Minibinder design against a flavodoxin-like protein from Maricaulis

The binder covers a helix and neighbouring loops on a flavodoxin-like domain-containing protein from Maricaulis. The helix presents aromatic and aliphatic side chains, with arginines alongside. All structures and binding outcomes here are computed predictions, and none has been measured.

Target sequence: MKTLVVYYSLTGTTRAVAEMIADQMNADLAEIGCTRYGRSAWGMIRAVYDSLRNNLPPIEPLARNVTAYDLVVVGGPIWASHPAPPVRRFLRQTVSRLPRTAVFLTHQGSPAEGALAEMEDIIGKSAAATLVARKADLDEPVMAEKVAAFALVLERHAGSG

Starting binder, 89 residues: QHHSKKSRSEAGEELLAKLYAKLFGDDEVDEDVLEMFIEIARDEDLREALIKHFAKGFGLSYEEAKVILEVAFRWLLSNDDGFELPEEQ

Backbone model:
Amino acid sequence: MKTLVVYYSLTGTTRAVAEMIADQMNADLAEIGCTRYGRSAWGMIRAVYDSLRNNLPPIEPLARNVTAYDLVVVGGPIWASHPAPPVRRFLRQTVSRLPRTAVFLTHQGSPAEGALAEMEDIIGKSAAATLVARKADLDEPVMAEKVAAFALVLERHAGSG
Amino acid sequence: QHHSKKSRSEAGEELLAKLYAKLFGDDEVDEDVLEMFIEIARDEDLREALIKHFAKGFGLSYEEAKVILEVAFRWLLSNDDGFELPEEQ
Repeated sequence: MKTLVVYYSLTGTTRAVAEMIADQMNADLAEIGCTRYGRSAWGMIRAVYDSLRNNLPPIEPLARNVTAYDLVVVGGPIWASHPAPPVRRFLRQTVSRLPRTAVFLTHQGSPAEGALAEMEDIIGKSAAATLVARKADLDEPVMAEKVAAFALVLERHAGSG
Repeated sequence: QHHSKKSRSEAGEELLAKLYAKLFGDDEVDEDVLEMFIEIARDEDLREALIKHFAKGFGLSYEEAKVILEVAFRWLLSNDDGFELPEEQ
């Protein structure tokens, strides 16, 4: 099963989870490029504004073609109870070409249910699997366990395609 | 090197300016992001979301981020460079 992990990361947390998934599943990685947000106060103001006003930023063309894969795993951080705007932009502009799709979200304690539902609404169907990863757990055994369980769900359905 | 003593009001202004510069970067502000900040300041839900996001992004407690941002919100909503320095009355 040829798998691509597509992710947006500002501070590195989502990149770390994406790398764990890719290692577990022997998948390719592709980062969603977006320069609108930074770690400064001004970047955070843009992030909150866009997340709550549903303003979707420009994103760079993806380095990988999603149609070359059997499974695409899409993820990003939760900002203001929403999936980060670059992830929402990617999903909206790519949904008609996505194969079987799974999702993941990263957070620092925020509830994820609304953000997961929002991703599934954009995709137009339930995700093949979901993963919610707390930043504080990155170096804990529970993170590796969650990633392994996520991969197991996806691999059990590999032939249903 | 000589250190001048400053009034309590002047020392408070300098502390706020240093904290502001550290958190907001250089002194120049993009006009459109300033408009976004003003819209955030006017909306209770947007203010709350920004306080939480700041706390997470800068490793501050919620209360620390709230204090910093409420000073900034008050400054923005005062218009005409109407930031009033805290003074002991």

Every replacement is in the binder. Each trial modifies, and is compared with, the best design so far, called the reference.

In trial 1, p.Phe24Val+p.Val29Leu+p.Asp45Trp is predicted to weaken binding. In the reference, binder Val29 rests against target Trp42, while Phe24 and Asp45 only graze the target. The variant cannot be placed reliably, so the cause is unclear.

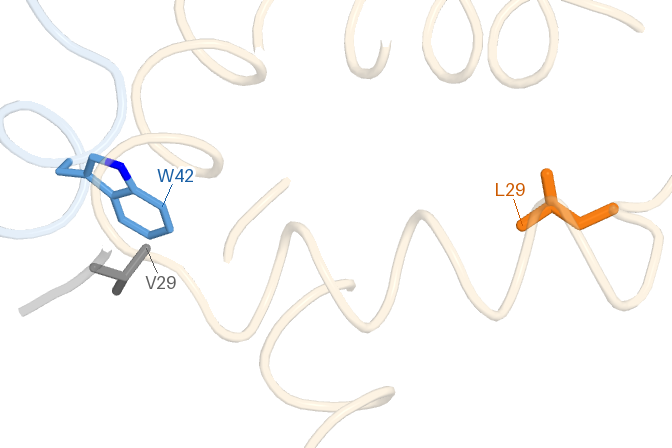
Close-up of p.Val29Leu beside target Trp42, overlaid on the earlier pose, with the old side chain gray, the new one orange and target residues blue. The close-ups each come from a single predicted structure, whose polar contacts are dashed; the text follows the consensus of the predictions, so the two can differ.

Trial 2, p.Ala49Arg+p.Leu50Met+p.Phe54Ser, is predicted to bind worse. Binder Leu50 and Phe54 normally cover target Ala41, Met44, Ile45 and Val48. No dependable pose emerges, perhaps because serine is too small and polar for this hydrophobic patch.

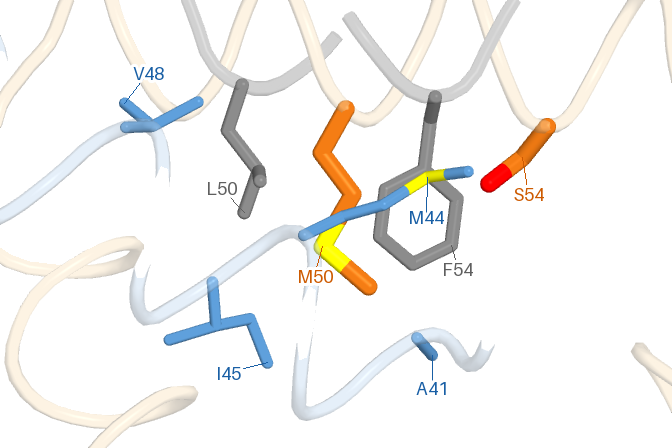
Overlay of p.Leu50Met+p.Phe54Ser on the earlier pose, with target Ala41, Met44, Ile45 and Val48.

With p.Tyr20Trp+p.Leu50Trp+p.Phe54Leu in trial 3, predicted affinity decreases. Binder Tyr20 has no steady contact to lose, but the other two replacements reshape the same patch. Tryptophan may crowd target Ile45 and Val48, although the pose is too uncertain to tell.

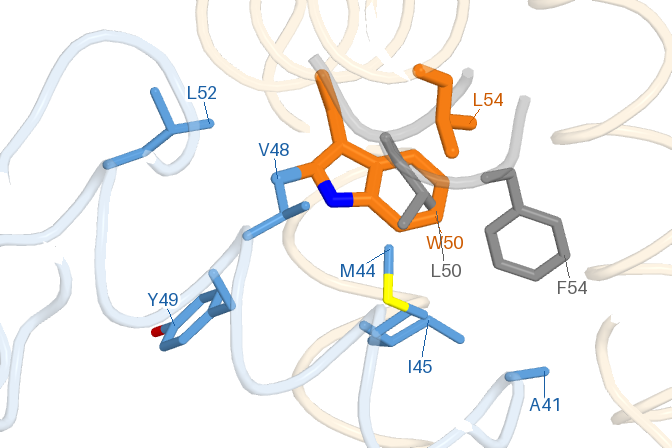
Close-up of p.Leu50Trp+p.Phe54Leu with target Met44, Ile45, Val48 and Tyr49.

The modelled interface deteriorates in trial 4, p.Asp30Thr+p.Asp43Lys+p.Ala49Gln, and its geometry is unresolved. Threonine cannot keep binder Asp30's salt bridge to target Arg46, and lysine brings a positive charge near target Arg53. Either could be unfavorable.

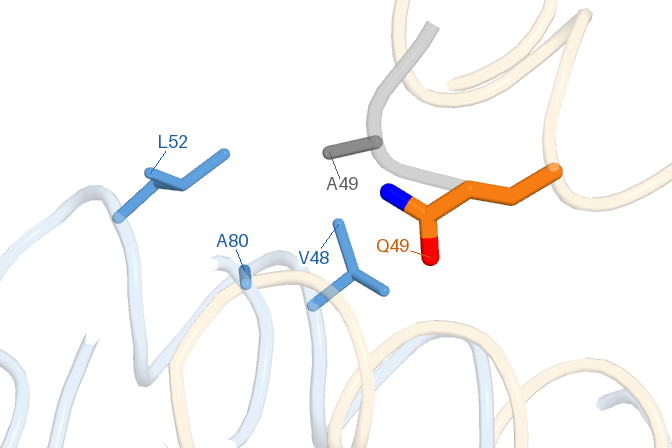
Overlay of p.Ala49Gln on the earlier pose, with target Val48, Leu52 and Ala80.

In trial 5, p.Asp27Glu+p.Val33Asp+p.His53Glu is predicted to strengthen binding greatly. Binder Asp27 had no steady partner, whereas the longer Glu27 hydrogen-bonds to target Ser40 and forms a salt bridge with target Arg46. Binder Asp33 also pairs with that arginine, keeping valine's contact with target Trp42 but not with Ile45. Binder Glu53 retains histidine's packing on target Val48 and trades Met44 and Trp79 for a hydrogen bond to the Ala80 backbone.

Elsewhere, binder Asp43 gains a salt bridge to target Arg53, and binder Asp30 loses its bridge to Arg46. Better pairing of acids with the target's polar groups probably helps, though no single replacement can take the credit. All three are carried into the new reference.

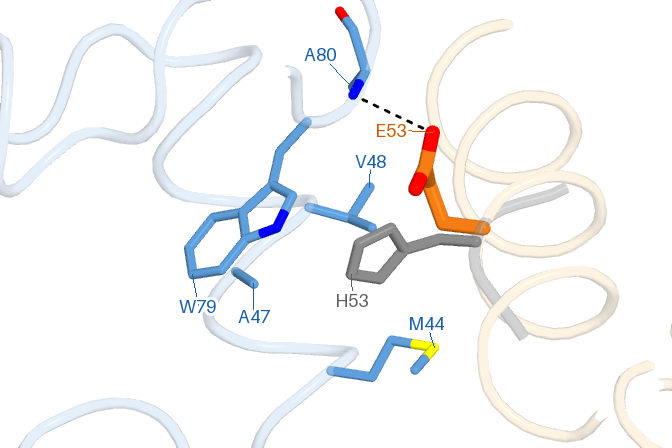
Close-up of p.His53Glu with target Met44, Val48, Trp79 and Ala80.

Trial 6, p.Leu23Glu+p.Glu27Lys+p.Asp43Tyr, is expected to be a much weaker binder. It removes the acids paired with target Arg46 and Arg53, and lysine may repel the former. No trustworthy pose is available to check this.

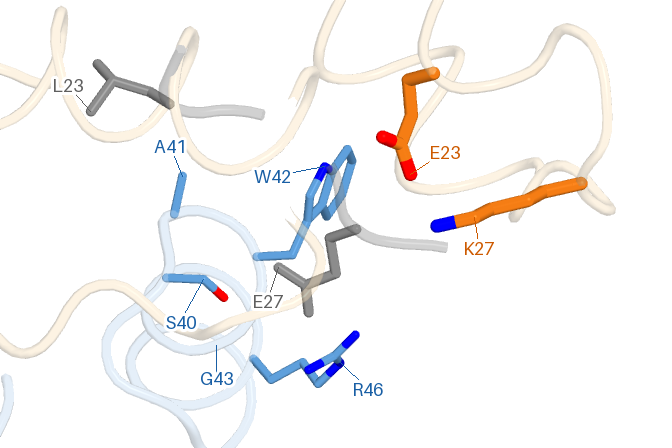
Overlay of p.Leu23Glu+p.Glu27Lys on the earlier pose, with target Ser40, Ala41, Trp42 and Arg46.

Predicted affinity decreases sharply for p.Glu27Gln+p.Ile40Val+p.Glu53Asp in trial 7. The placement is uncertain, but these conservative replacements all affect contacts. Glutamine lacks the charge to pair with target Arg46, valine offers target Tyr49 less surface, and aspartate may fall short of the target's Ala80 backbone.

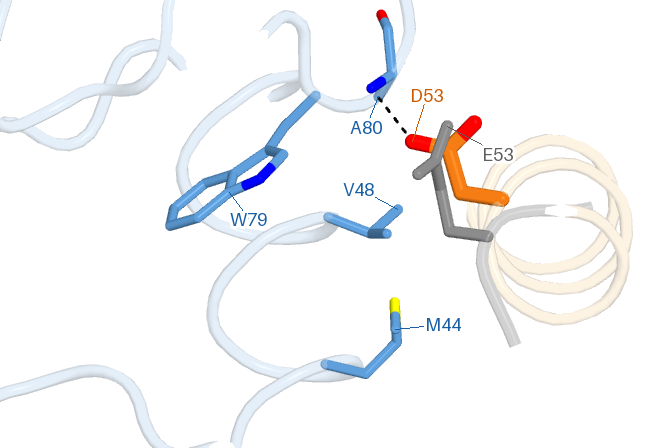
Close-up of p.Glu53Asp with target Met44, Val48, Trp79 and Ala80.

In trial 8, p.Glu28Met+p.Leu46Ala+p.Glu53Gln is predicted to bind worse. Binder Met28 finds no steady partner, and Ala46 only brushes target Leu52, which leucine packed against. Binder Gln53 stays on target Val48 but loses the Ala80 hydrogen bond. New packing by binder Phe54 on target Ile45 and binder Phe58 on target Ser40 apparently does not compensate.

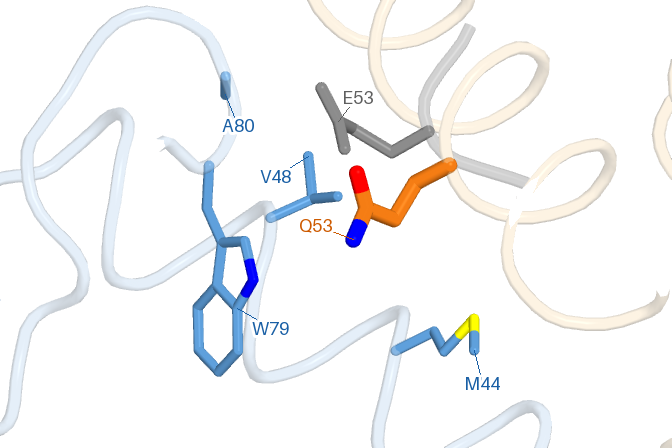
Close-up of p.Glu53Gln with target Met44, Val48, Trp79 and Ala80.

Trial 9 introduces p.Phe24Tyr+p.Leu50Phe+p.Phe58Met, and the modelled interface deteriorates badly. The original side chains together cover target Ala41, Trp42, Met44, Ile45 and Val48. The variant has no credible pose, which suggests that shape matters here as well as hydrophobicity.

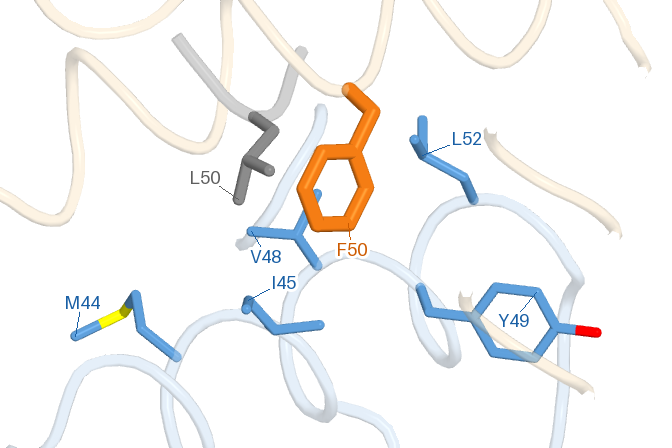
Close-up of p.Leu50Phe with target Met44, Ile45, Val48 and Tyr49.

In trial 10, p.Glu27Phe+p.Val29Ile+p.Asp43Gln is predicted to weaken binding severely, leaving the pose in doubt. Besides enlarging a binder side chain against target Trp42, it neutralizes partners of target Arg46 and Arg53. As in trial 6, those lost charges are plausible causes.

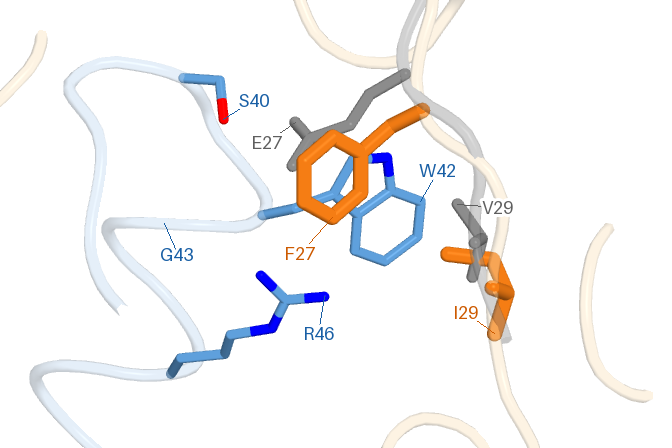
Close-up of p.Glu27Phe+p.Val29Ile with target Ser40, Trp42 and Arg46.

Trial 11, p.Leu50Ile+p.Glu53Leu+p.Lys56Arg, is predicted to bind far worse. Leucine's side chain cannot make the reference's hydrogen bond to target Ala80, and the other replacements alter packing on the target helix and Gln108. Without a reliable placement, their effects cannot be separated.

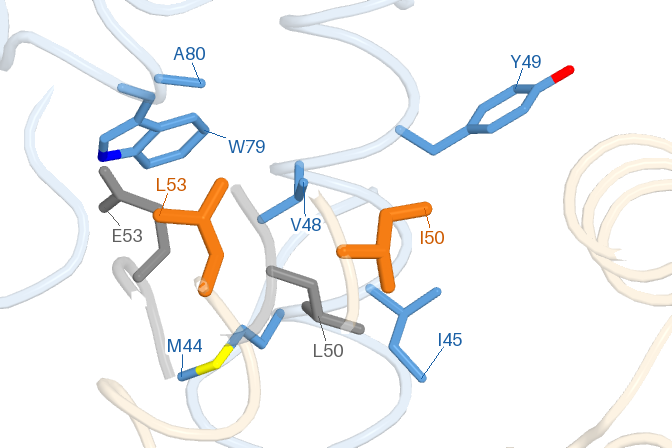
Close-up of p.Leu50Ile+p.Glu53Leu with target Ile45, Val48, Trp79 and Ala80.

With p.Met36Phe+p.Leu50Ile+p.Phe58Gln in trial 12, predicted affinity decreases steeply and no convincing pose appears. A rigid ring may fit poorly where flexible binder Met36 lies against target Arg46 and Tyr49. Glutamine also replaces the binder's hydrophobic cover for target Ala41 and Met44.

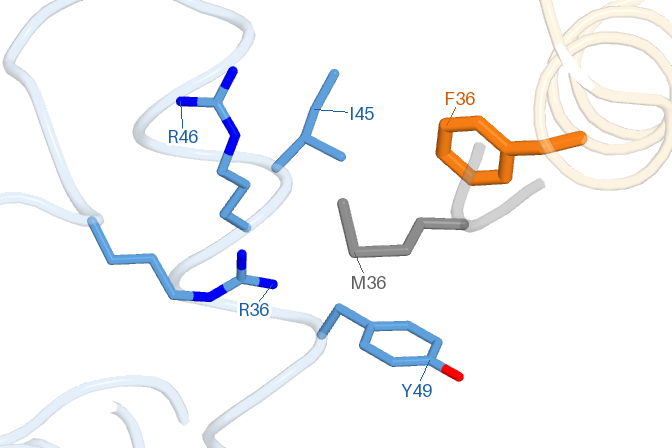
Overlay of p.Met36Phe on the earlier pose, with target Arg36, Ile45, Arg46 and Tyr49.

For trial 13, p.Glu28Asp+p.Glu39Tyr+p.Gly57Glu, the modelled interface deteriorates markedly. Binder Glu28 and Gly57 make only slight contact, but Glu39 hydrogen-bonds to target Tyr49 and pairs with target Arg53. Losing that acid may be responsible, though the variant's position is unresolved.

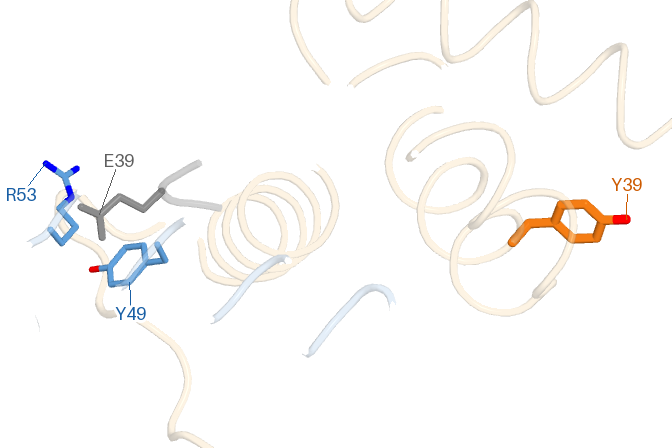
Overlay of p.Glu39Tyr on the earlier pose, with target Tyr49 and Arg53.

Trial 14, p.Phe24Leu+p.Glu27Trp+p.Leu50Ile, is expected to be a weaker binder. Binder Leu24 keeps target Trp42 but loses Ala41 and Ile45. Binder Trp27 packs on Trp42 in place of glutamate's polar bonds to Ser40 and Arg46, and binder Ile50 keeps target Val48 while exchanging Met44 and Ile45 for Tyr49. Binder Leu46 gains target Arg53, but binder Asp33 loses its Trp42 contact and Glu53 its Ala80 hydrogen bond. The new packing seems a poor exchange for these losses.

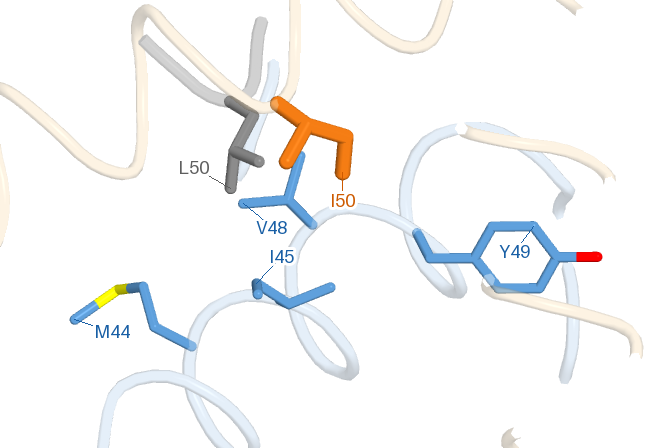
Close-up of p.Leu50Ile with target Met44, Ile45, Val48 and Tyr49.

In trial 15, p.Glu39Ala+p.Glu53Ile+p.Leu76Phe is predicted to bind much worse and cannot be positioned with confidence. It removes the acids that bond to target Tyr49, Arg53 and Ala80, and adds bulk beside target Trp42. The missing polar bonds are a possible explanation.

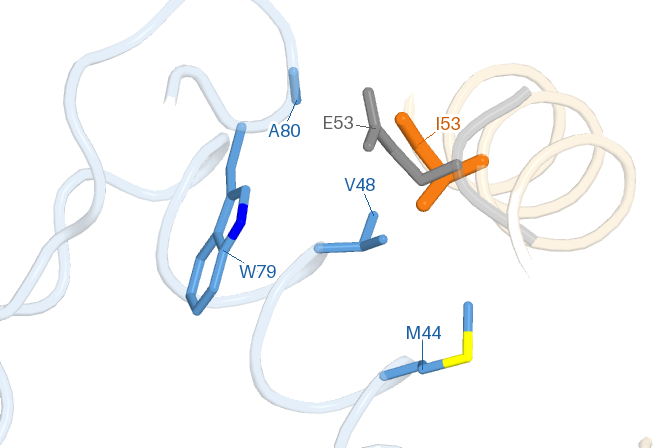
Close-up of p.Glu53Ile with target Met44, Val48, Trp79 and Ala80.

In trial 16, p.Asp33Phe+p.Glu39Asp+p.Glu53Phe is predicted to weaken binding substantially. The pose is unreliable, but phenylalanine side chains can reproduce neither the salt bridge to target Arg46 nor the hydrogen bond to target Ala80. Binder position 39 at least keeps its charge.

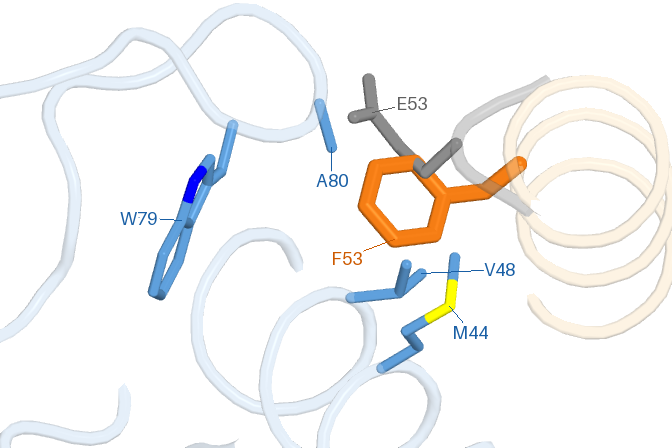
Close-up of p.Glu53Phe with target Met44, Val48, Trp79 and Ala80.

With p.Glu39Asp+p.Phe54Leu+p.Gly57Asp in trial 17, the modelled interface improves greatly. Binder Asp39 preserves glutamate's contacts with target Tyr49 and Arg53. Binder Leu54 keeps target Met44, leaves Ala41 and takes over Ile45 and Val48 from binder Leu50. Where glycine barely met the target, binder Asp57 packs on target Trp79, hydrogen-bonds to the Ala80 backbone and bonds through its own backbone to Gln108. Binder Glu53 gives up its Ala80 bond.

Binder Tyr20 also gains a hydrogen bond to target Trp42, binder Asp33 a salt bridge to target Arg36, and binder Ala49 packing on target Leu52. The added contacts of Asp57 may drive the gain, but its effect is not isolated. Both p.Phe54Leu and p.Glu39Asp appeared in unfavorable combinations earlier, so a poor combination does not rule out each of its members. All three replacements are kept.

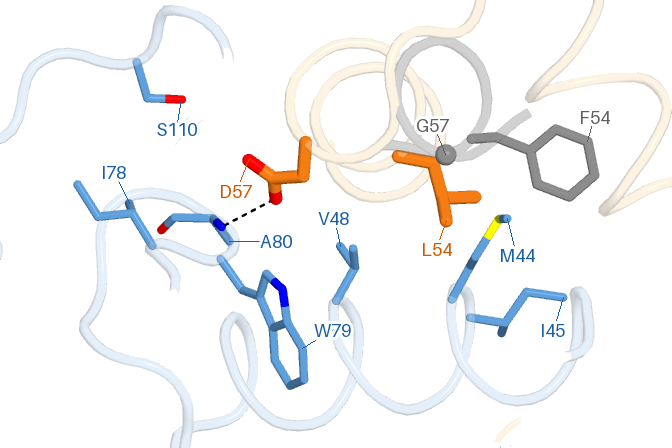
Close-up of p.Phe54Leu+p.Gly57Asp with target Met44, Ile45, Val48, Trp79 and Ala80.

The best design overall combines trials 5 and 17. It has a confidently modelled interface and is predicted to bind far better than the start.

Final binder: QHHSKKSRSEAGEELLAKLYAKLFGDEEVDEDDLEMFIDIARDEDLREALIKELAKDFGLSYEEAKVILEVAFRWLLSNDDGFELPEEQ

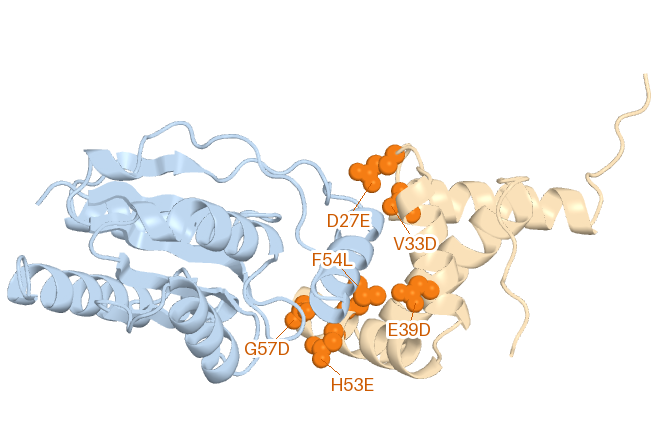
The final complex, with the target pale blue, the binder pale orange and side chains that differ from the start as orange spheres.

The predictions favor a closely fitted hydrophobic centre bordered by acids. Binder Phe24, Val29, Met36 and Phe37 surround target Trp42, while binder Leu54 and Phe58 cover target Met44 and Val48. Binder Ile40, Leu46 and Leu50 lie against target Tyr49. At the edges, the favored arrangement has acids at binder positions 27 and 33 for target Arg46, and at 39 and 43 for target Arg53. It also offers a hydrogen-bond acceptor to the target's Ala80 backbone, supplied by binder Asp57 with Glu53 packed nearby.

The predictions disfavor combinations that neutralize or reverse these acids, put large rings at binder position 50, or place polar side chains at 54 or 58. Because every trial changes several residues together, these preferences are inferences rather than single-residue rules.